# Mutations in a minibinder against a bacterial VRR-NUC domain-containing protein

Target sequence: MNEKLIEKKLREKIKELGGRAEKFIPTYFVGAPDRIVLMPGGRVYWVETKSTGDKLRSIQQTRKRQLEKLGFKCYKVDSKQALDRFIEEVKKDVD

Starting binder sequence: SRREKRALLELARNLLAAMTQFIREGVPDAHFEALASAYERILGELIRMGIDPRVREVKSAFRRIMREYERARRARQ

The two are predicted to dock like this:
Amino acid sequence: MNEKLIEKKLREKIKELGGRAEKFIPTYFVGAPDRIVLMPGGRVYWVETKSTGDKLRSIQQTRKRQLEKLGFKCYKVDSKQALDRFIEEVKKDVD
Amino acid sequence: SRREKRALLELARNLLAAMTQFIREGVPDAHFEALASAYERILGELIRMGIDPRVREVKSAFRRIMREYERARRARQ
Repeated sequence: MNEKLIEKKLREKIKELGGRAEKFIPTYFVGAPDRIVLMPGGRVYWVETKSTGDKLRSIQQTRKRQLEKLGFKCYKVDSKQALDRFIEEVKKDVD
Repeated sequence: SRREKRALLELARNLLAAMTQFIREGVPDAHFEALASAYERILGELIRMGIDPRVREVKSAFRRIMREYERARRARQ
């Protein structure tokens, strides 16, 4: 599954849950996750969408670790299965 | 570290820009408030790392954005 299709499905599924999956195009924060997912109740998830088989680059892993140190939840979504797992995590947090 | 602080300042600026765009687009309050909460966590860390002109600048910008947001919210009610 390519990155474009994964992103589309992510956006659609998050919208169904009452949230917003926003493309995050930082001018200055190189390696940031390319999506921020915003859910009601102040819940925030950082998501990197990748084509199947692609790996996080070194700078992307560094940024993920920095965000996690601040208490943020960060995910790599590179397959339908990874997307489904992420959506299930978000659903569990809604209650 | 100086490199880590610079990275967080860059992130803070990108989130401020996103918040401004959210106000202009009329994004639901719940989504704006989630974004603002993410920003506040980053600002808190920047303050703990040491206040300087860059940190004061982003803190000041956030206050302006929150005033603008509250004004827009009130106008809708």

The target was a bacterial VRR-NUC domain-containing protein, and the 77-residue binder lay against it with two helices. Helix 1 ran from a target loop bearing F24, P26, Y28 and F29 to the strand residues R20 and E22. Helix 2 covered target L38 and V44 and extended to L70 and F72.

All structures and effects on binding described here came from prediction, not from experiment. Each design was made from, and compared with, the best one so far, called the template.

## F22V

Binder F22, in helix 1, rested against target R20, E22 and L38. Valine in its place was predicted to be severely damaging. The binder could no longer be placed reliably, possibly because a short, branched side chain cannot reach across this patch.

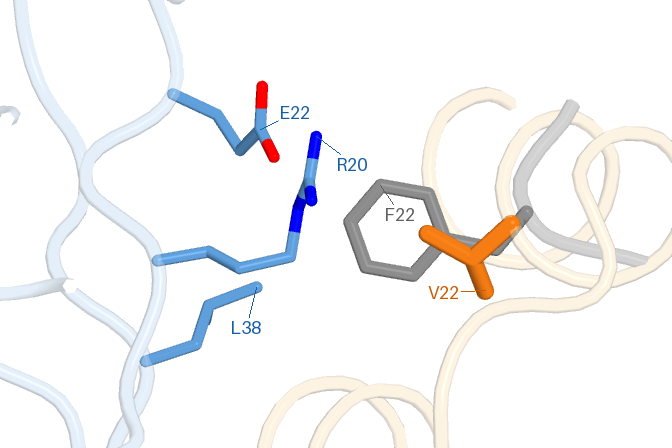
F22V with target R20, E22 and L38, showing the old side chain in gray, the new one in orange and target residues in blue. Here and below, any dashes link polar atoms that lie close in one sampled model; only those that persist from model to model count as bonds in the text.

## T20S

Binder T20, also in helix 1, had no consistent contact with the target. Serine was predicted to be harmless but offered no gain, and it was not kept. It made no stable contact either, so the deleted methyl group probably had little role at the interface.

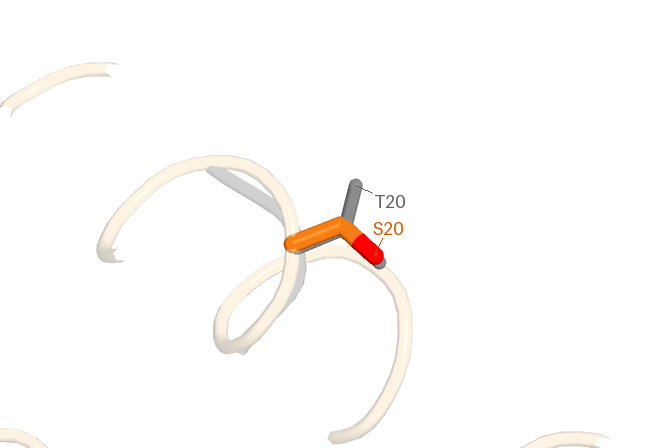
T20S, with no target residue near enough to be drawn.

## L8M

In helix 1, binder L8 only grazed target L70. With methionine, predicted binding was essentially unchanged, and the template kept leucine. The longer side chain did settle against target L70, but that contact apparently added little.

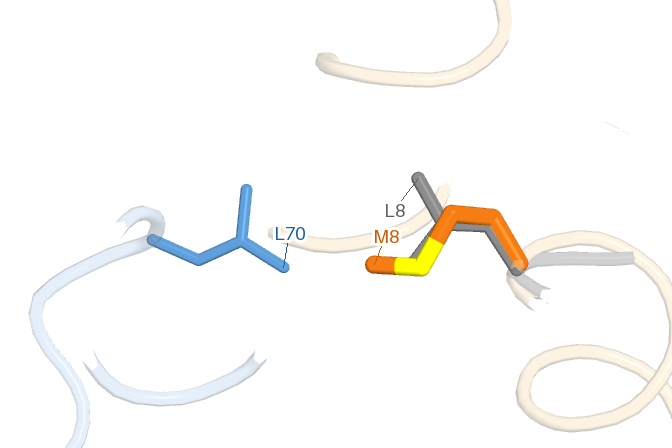
L8M beside target L70.

## F22W

This design enlarged the ring of binder F22, which lay on target R20, E22 and L38. Predicted binding was much weaker. Tryptophan still met target E22 and L38 but lost R20, suggesting that its larger ring system could not sit in the same way.

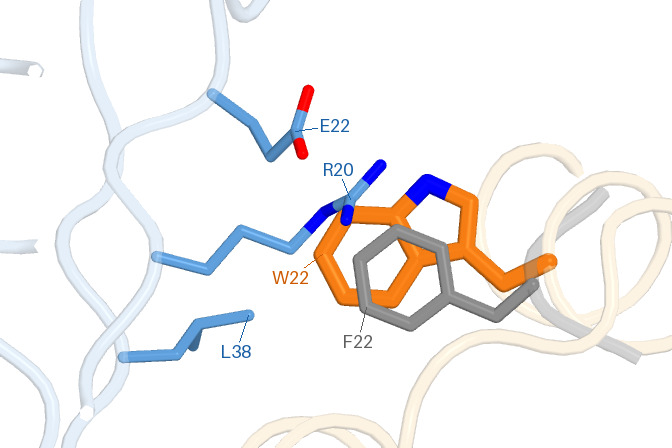
F22W with target R20, E22 and L38.

## A38K

Binder A38, in helix 2, faced target V44 and F72. Lysine was predicted to impair binding greatly, and no dependable bound arrangement emerged. A long, charged side chain was probably a poor match for a snug hydrophobic site.

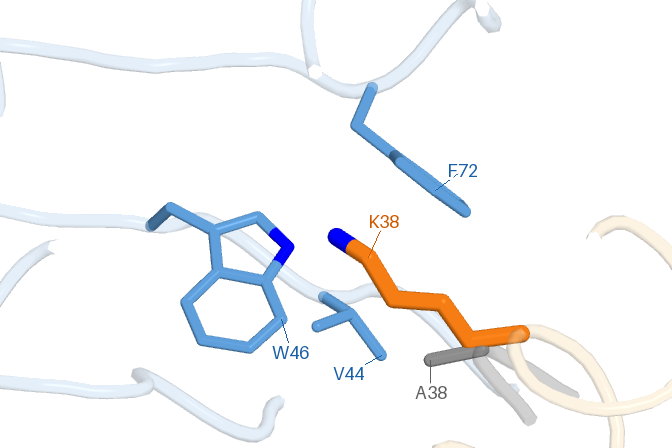
A38K among target V44, W46 and F72.

## A34M

One helical turn earlier, binder A34 sat against target L38 and G42. Methionine was predicted to be very harmful, leaving the binder's position uncertain. Glycine lets a helix approach closely, so there was likely little room for more than a methyl group.

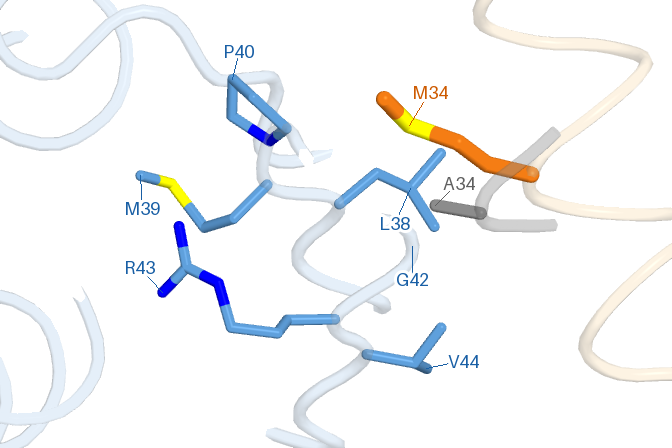
A34M with the target segment from L38 to V44.

## F22Y

This mutation added a hydroxyl to binder F22, the ring touching target R20, E22 and L38. It was predicted to impair binding, though less than valine or tryptophan had. Tyrosine touched the same residues, so the contacts did not explain the loss. Partial burial of the polar hydroxyl was one possible cost.

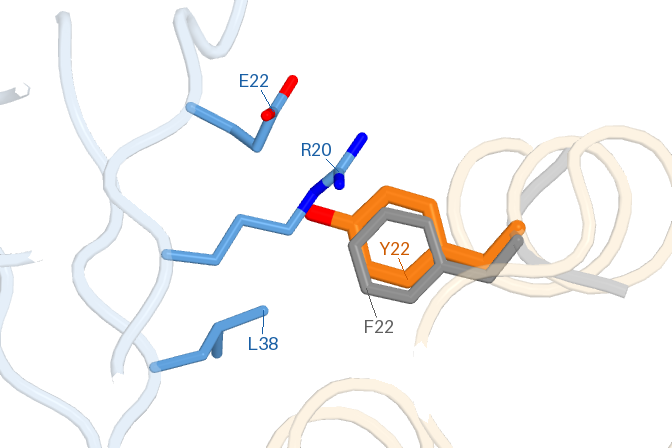
F22Y with target R20, E22 and L38.

## H31Q

Binder H31, in helix 2, lay against target G19 and R20 and hydrogen-bonded to the backbone of G18. Predicted binding was weaker with glutamine. The packing remained but the hydrogen bond disappeared, which suggested that histidine's ring held a polar group in a useful position.

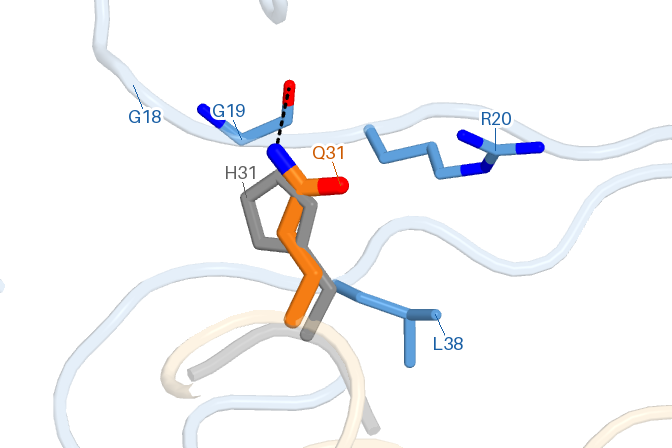
H31Q near target G18, G19, R20 and L38.

## V27F

Binder V27, in the loop between helices 1 and 2, touched target R20. Phenylalanine was predicted to be highly damaging. There was no trustworthy complex from which to read a cause, although the ring may have been hard to accommodate in this template.

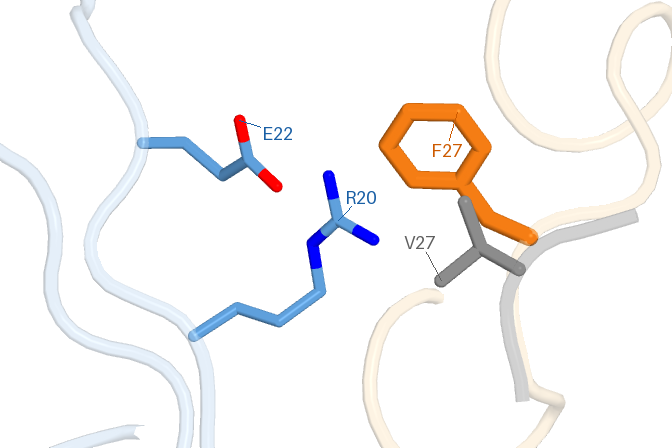
V27F near target R20 and E22.

## F22L

Leucine replaced binder F22 at its contact with target R20, E22 and L38. Predicted binding was far weaker, and the binder had no well-defined placement. Hydrophobicity alone appeared insufficient, perhaps because branched leucine lacked the necessary reach or shape.

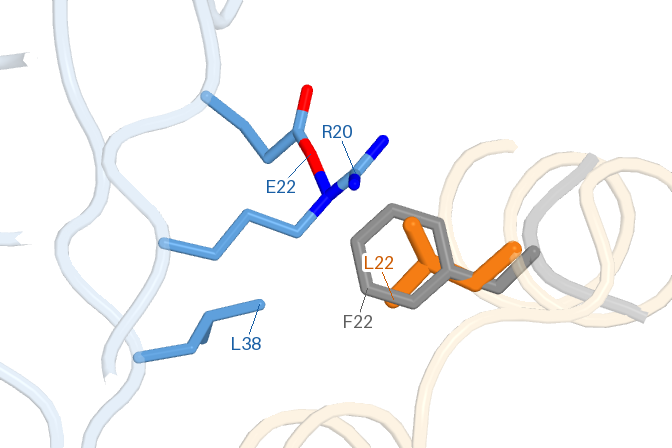
F22L with target R20, E22 and L38.

## R41Q

Binder R41, in helix 2, stretched along target L70 and F72 and hydrogen-bonded to the backbone of G71. Glutamine was predicted to be strongly harmful, so the starting sequence remained the template. No reliable complex was obtained. The shorter side chain probably could not match arginine's combination of a long packing surface and a hydrogen-bonding tip.

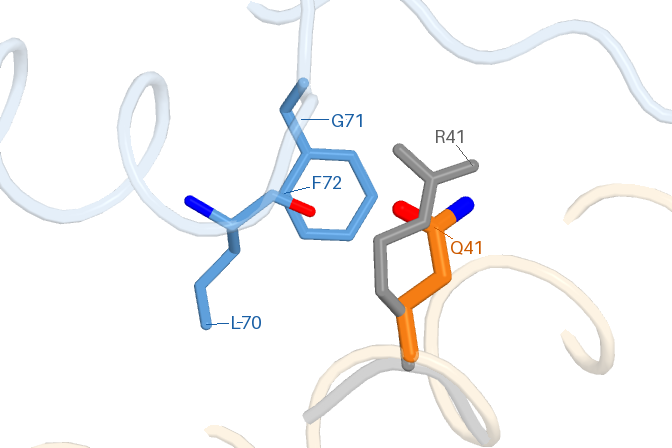
R41Q beside target L70, G71 and F72.

## I42V

The neighboring binder residue, I42, contacted target F72. Shortening it to valine was predicted to be advantageous, and this design became the template. Valine still touched target F72, so the contacts gave no clear explanation. A smaller side chain may have let helix 2 sit more comfortably.

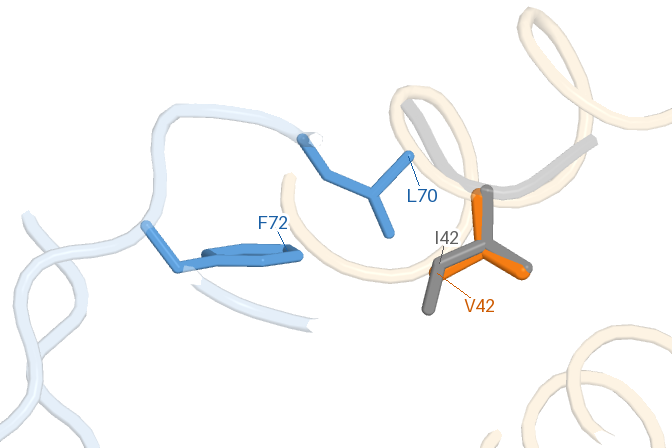
I42V with target L70 and F72.

## E45A

Binder E45, further along helix 2, leaned on target L70. Alanine was predicted to improve binding and was carried forward with I42V. It only brushed target L70, and elsewhere binder L15 lost contact with target F24. The benefit may therefore have come from removing a charge beside a hydrophobic residue rather than from packing.

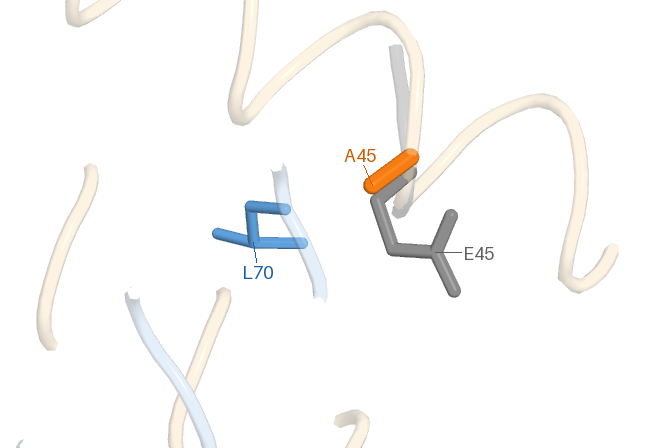
E45A beside target L70.

## A30L/A34Y

Two alanines in helix 2 were enlarged together: binder A30, which touched target P40, and binder A34, which touched target L38 and G42. The pair was predicted to be severely damaging and was dropped. The binder could not be docked with confidence. Crowding at position 34 would agree with A34M, but the effects of the two mutations could not be separated.

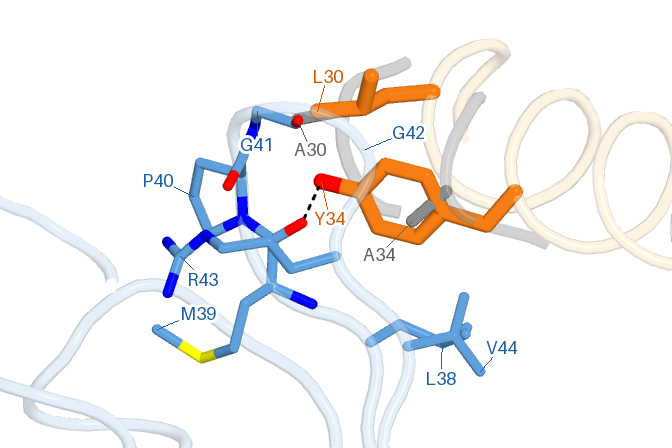
A30L/A34Y with the target segment from L38 to V44.

## N14D/A18K

In the template's helix 1, binder N14 touched target F24 and P26 and hydrogen-bonded to the backbone of T27, while binder A18 had no lasting contact. With both mutated, predicted binding was stronger, and the pair joined the template.

Binder D14 lay against target F24, P26, T27 and Y28 and hydrogen-bonded to the backbone of T27, Y28 and F29. Binder K18 formed a salt bridge with target E22 and a hydrogen bond to the backbone of target K23. Nearby, binder E10 gained contact with target F29, and binder R13 met target Y28 through packing and a hydrogen bond. Contacts of binder L11 with target F24 and binder V42 with target F72 were lost.

A carboxylate suits a loop presenting backbone NH groups, and lysine can reach an acidic partner that alanine cannot. Either could have driven the gain, since neither was tried alone.

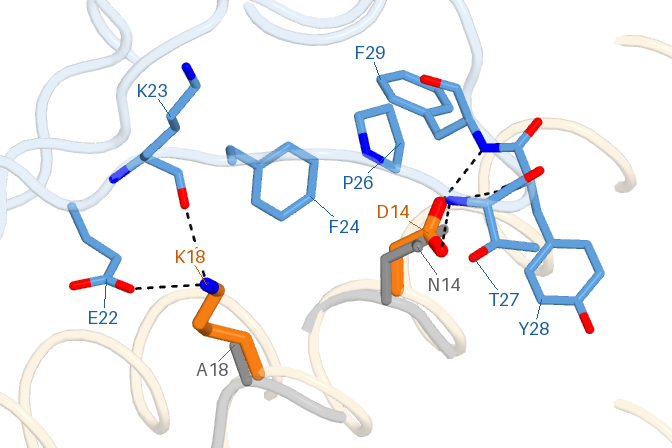
N14D/A18K with target E22, K23, F24 and P26 through F29.

## F22M

Binder F22 still lay on target R20, E22 and L38 when it was changed to methionine. The mutation was predicted to be tolerated, without a benefit, and was not adopted. Methionine retained only target L38. Binder E25 came close to the like-charged target E22, and binder A38 lost target V44. The flexible, unbranched chain may have fitted better than the earlier replacements, or the improved template may have depended less on this position.

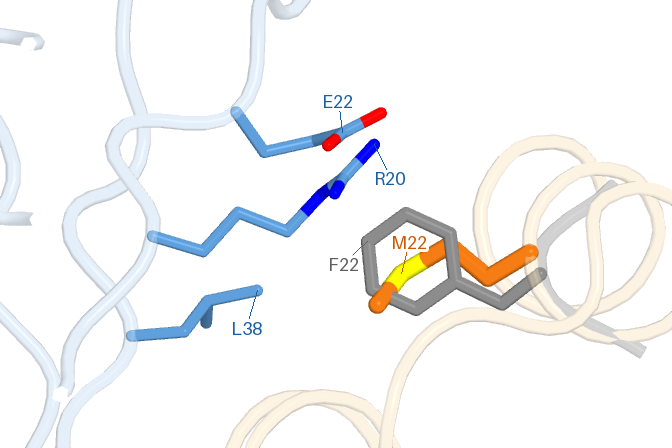
F22M with target R20, E22 and L38.

## V27Y

Tyrosine replaced binder V27, the loop residue touching target R20. Predicted binding stayed about the same, and valine was retained. Tyrosine both lay against target R20 and hydrogen-bonded to it. That bond might account for the contrast with V27F, but the template had also changed in between.

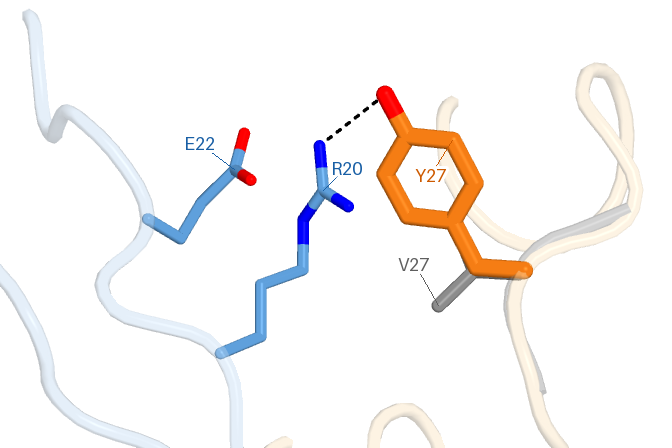
V27Y near target R20 and E22.

## The resulting complex

The best design carried N14D/A18K/I42V/E45A. Its predicted binding was much stronger than that of the starting sequence, and its interface was modelled with confidence.

Final binder sequence: SRREKRALLELARDLLAKMTQFIREGVPDAHFEALASAYERVLGALIRMGIDPRVREVKSAFRRIMREYERARRARQ

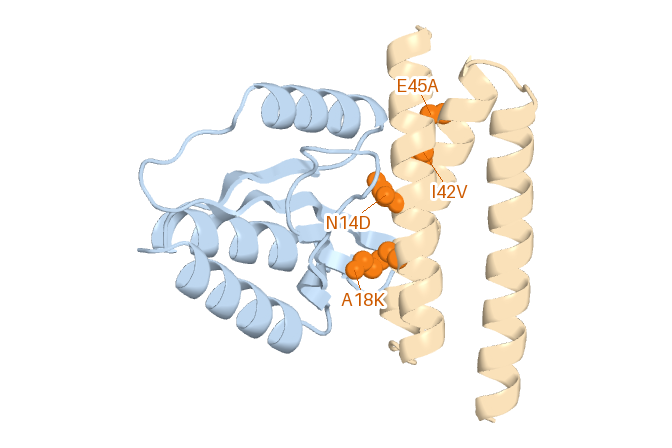
The whole final complex, with the target in pale blue, the binder in pale orange and side chains that differ from the start as orange spheres.

## What the predictions favor against this target

Along helix 1, the predictions favored aspartate at binder position 14, facing the target backbone from T27 to F29, together with lysine at 18, facing target E22. In the final model, binder L11 and L15 supplied hydrophobic packing against the aromatic group of target F24, F29 and W46. Salt bridges joined binder E4 to target K69 and binder E25 to target R20. These leucines and glutamates were never varied.

Near the binder's connecting loop, phenylalanine was the preferred residue at 22, matched only by methionine on a later template. Valine, leucine, tryptophan and, less severely, tyrosine were disfavored there. Histidine at 31 suited the backbone of target G18. Valine sufficed at 27, where tyrosine was tolerated on the later template and phenylalanine was disfavored on the original.

Along helix 2, the predictions favored alanine at binder positions 34 and 38, close against target L38, G42, V44 and F72, and arginine at 41 to reach the backbone of target G71. Valine at 42 and alanine at 45 were preferred to the larger starting residues. The choices to avoid on this helix, as modelled, were bulk at 34, a long charged side chain at 38, glutamine at 41 and glutamate at 45.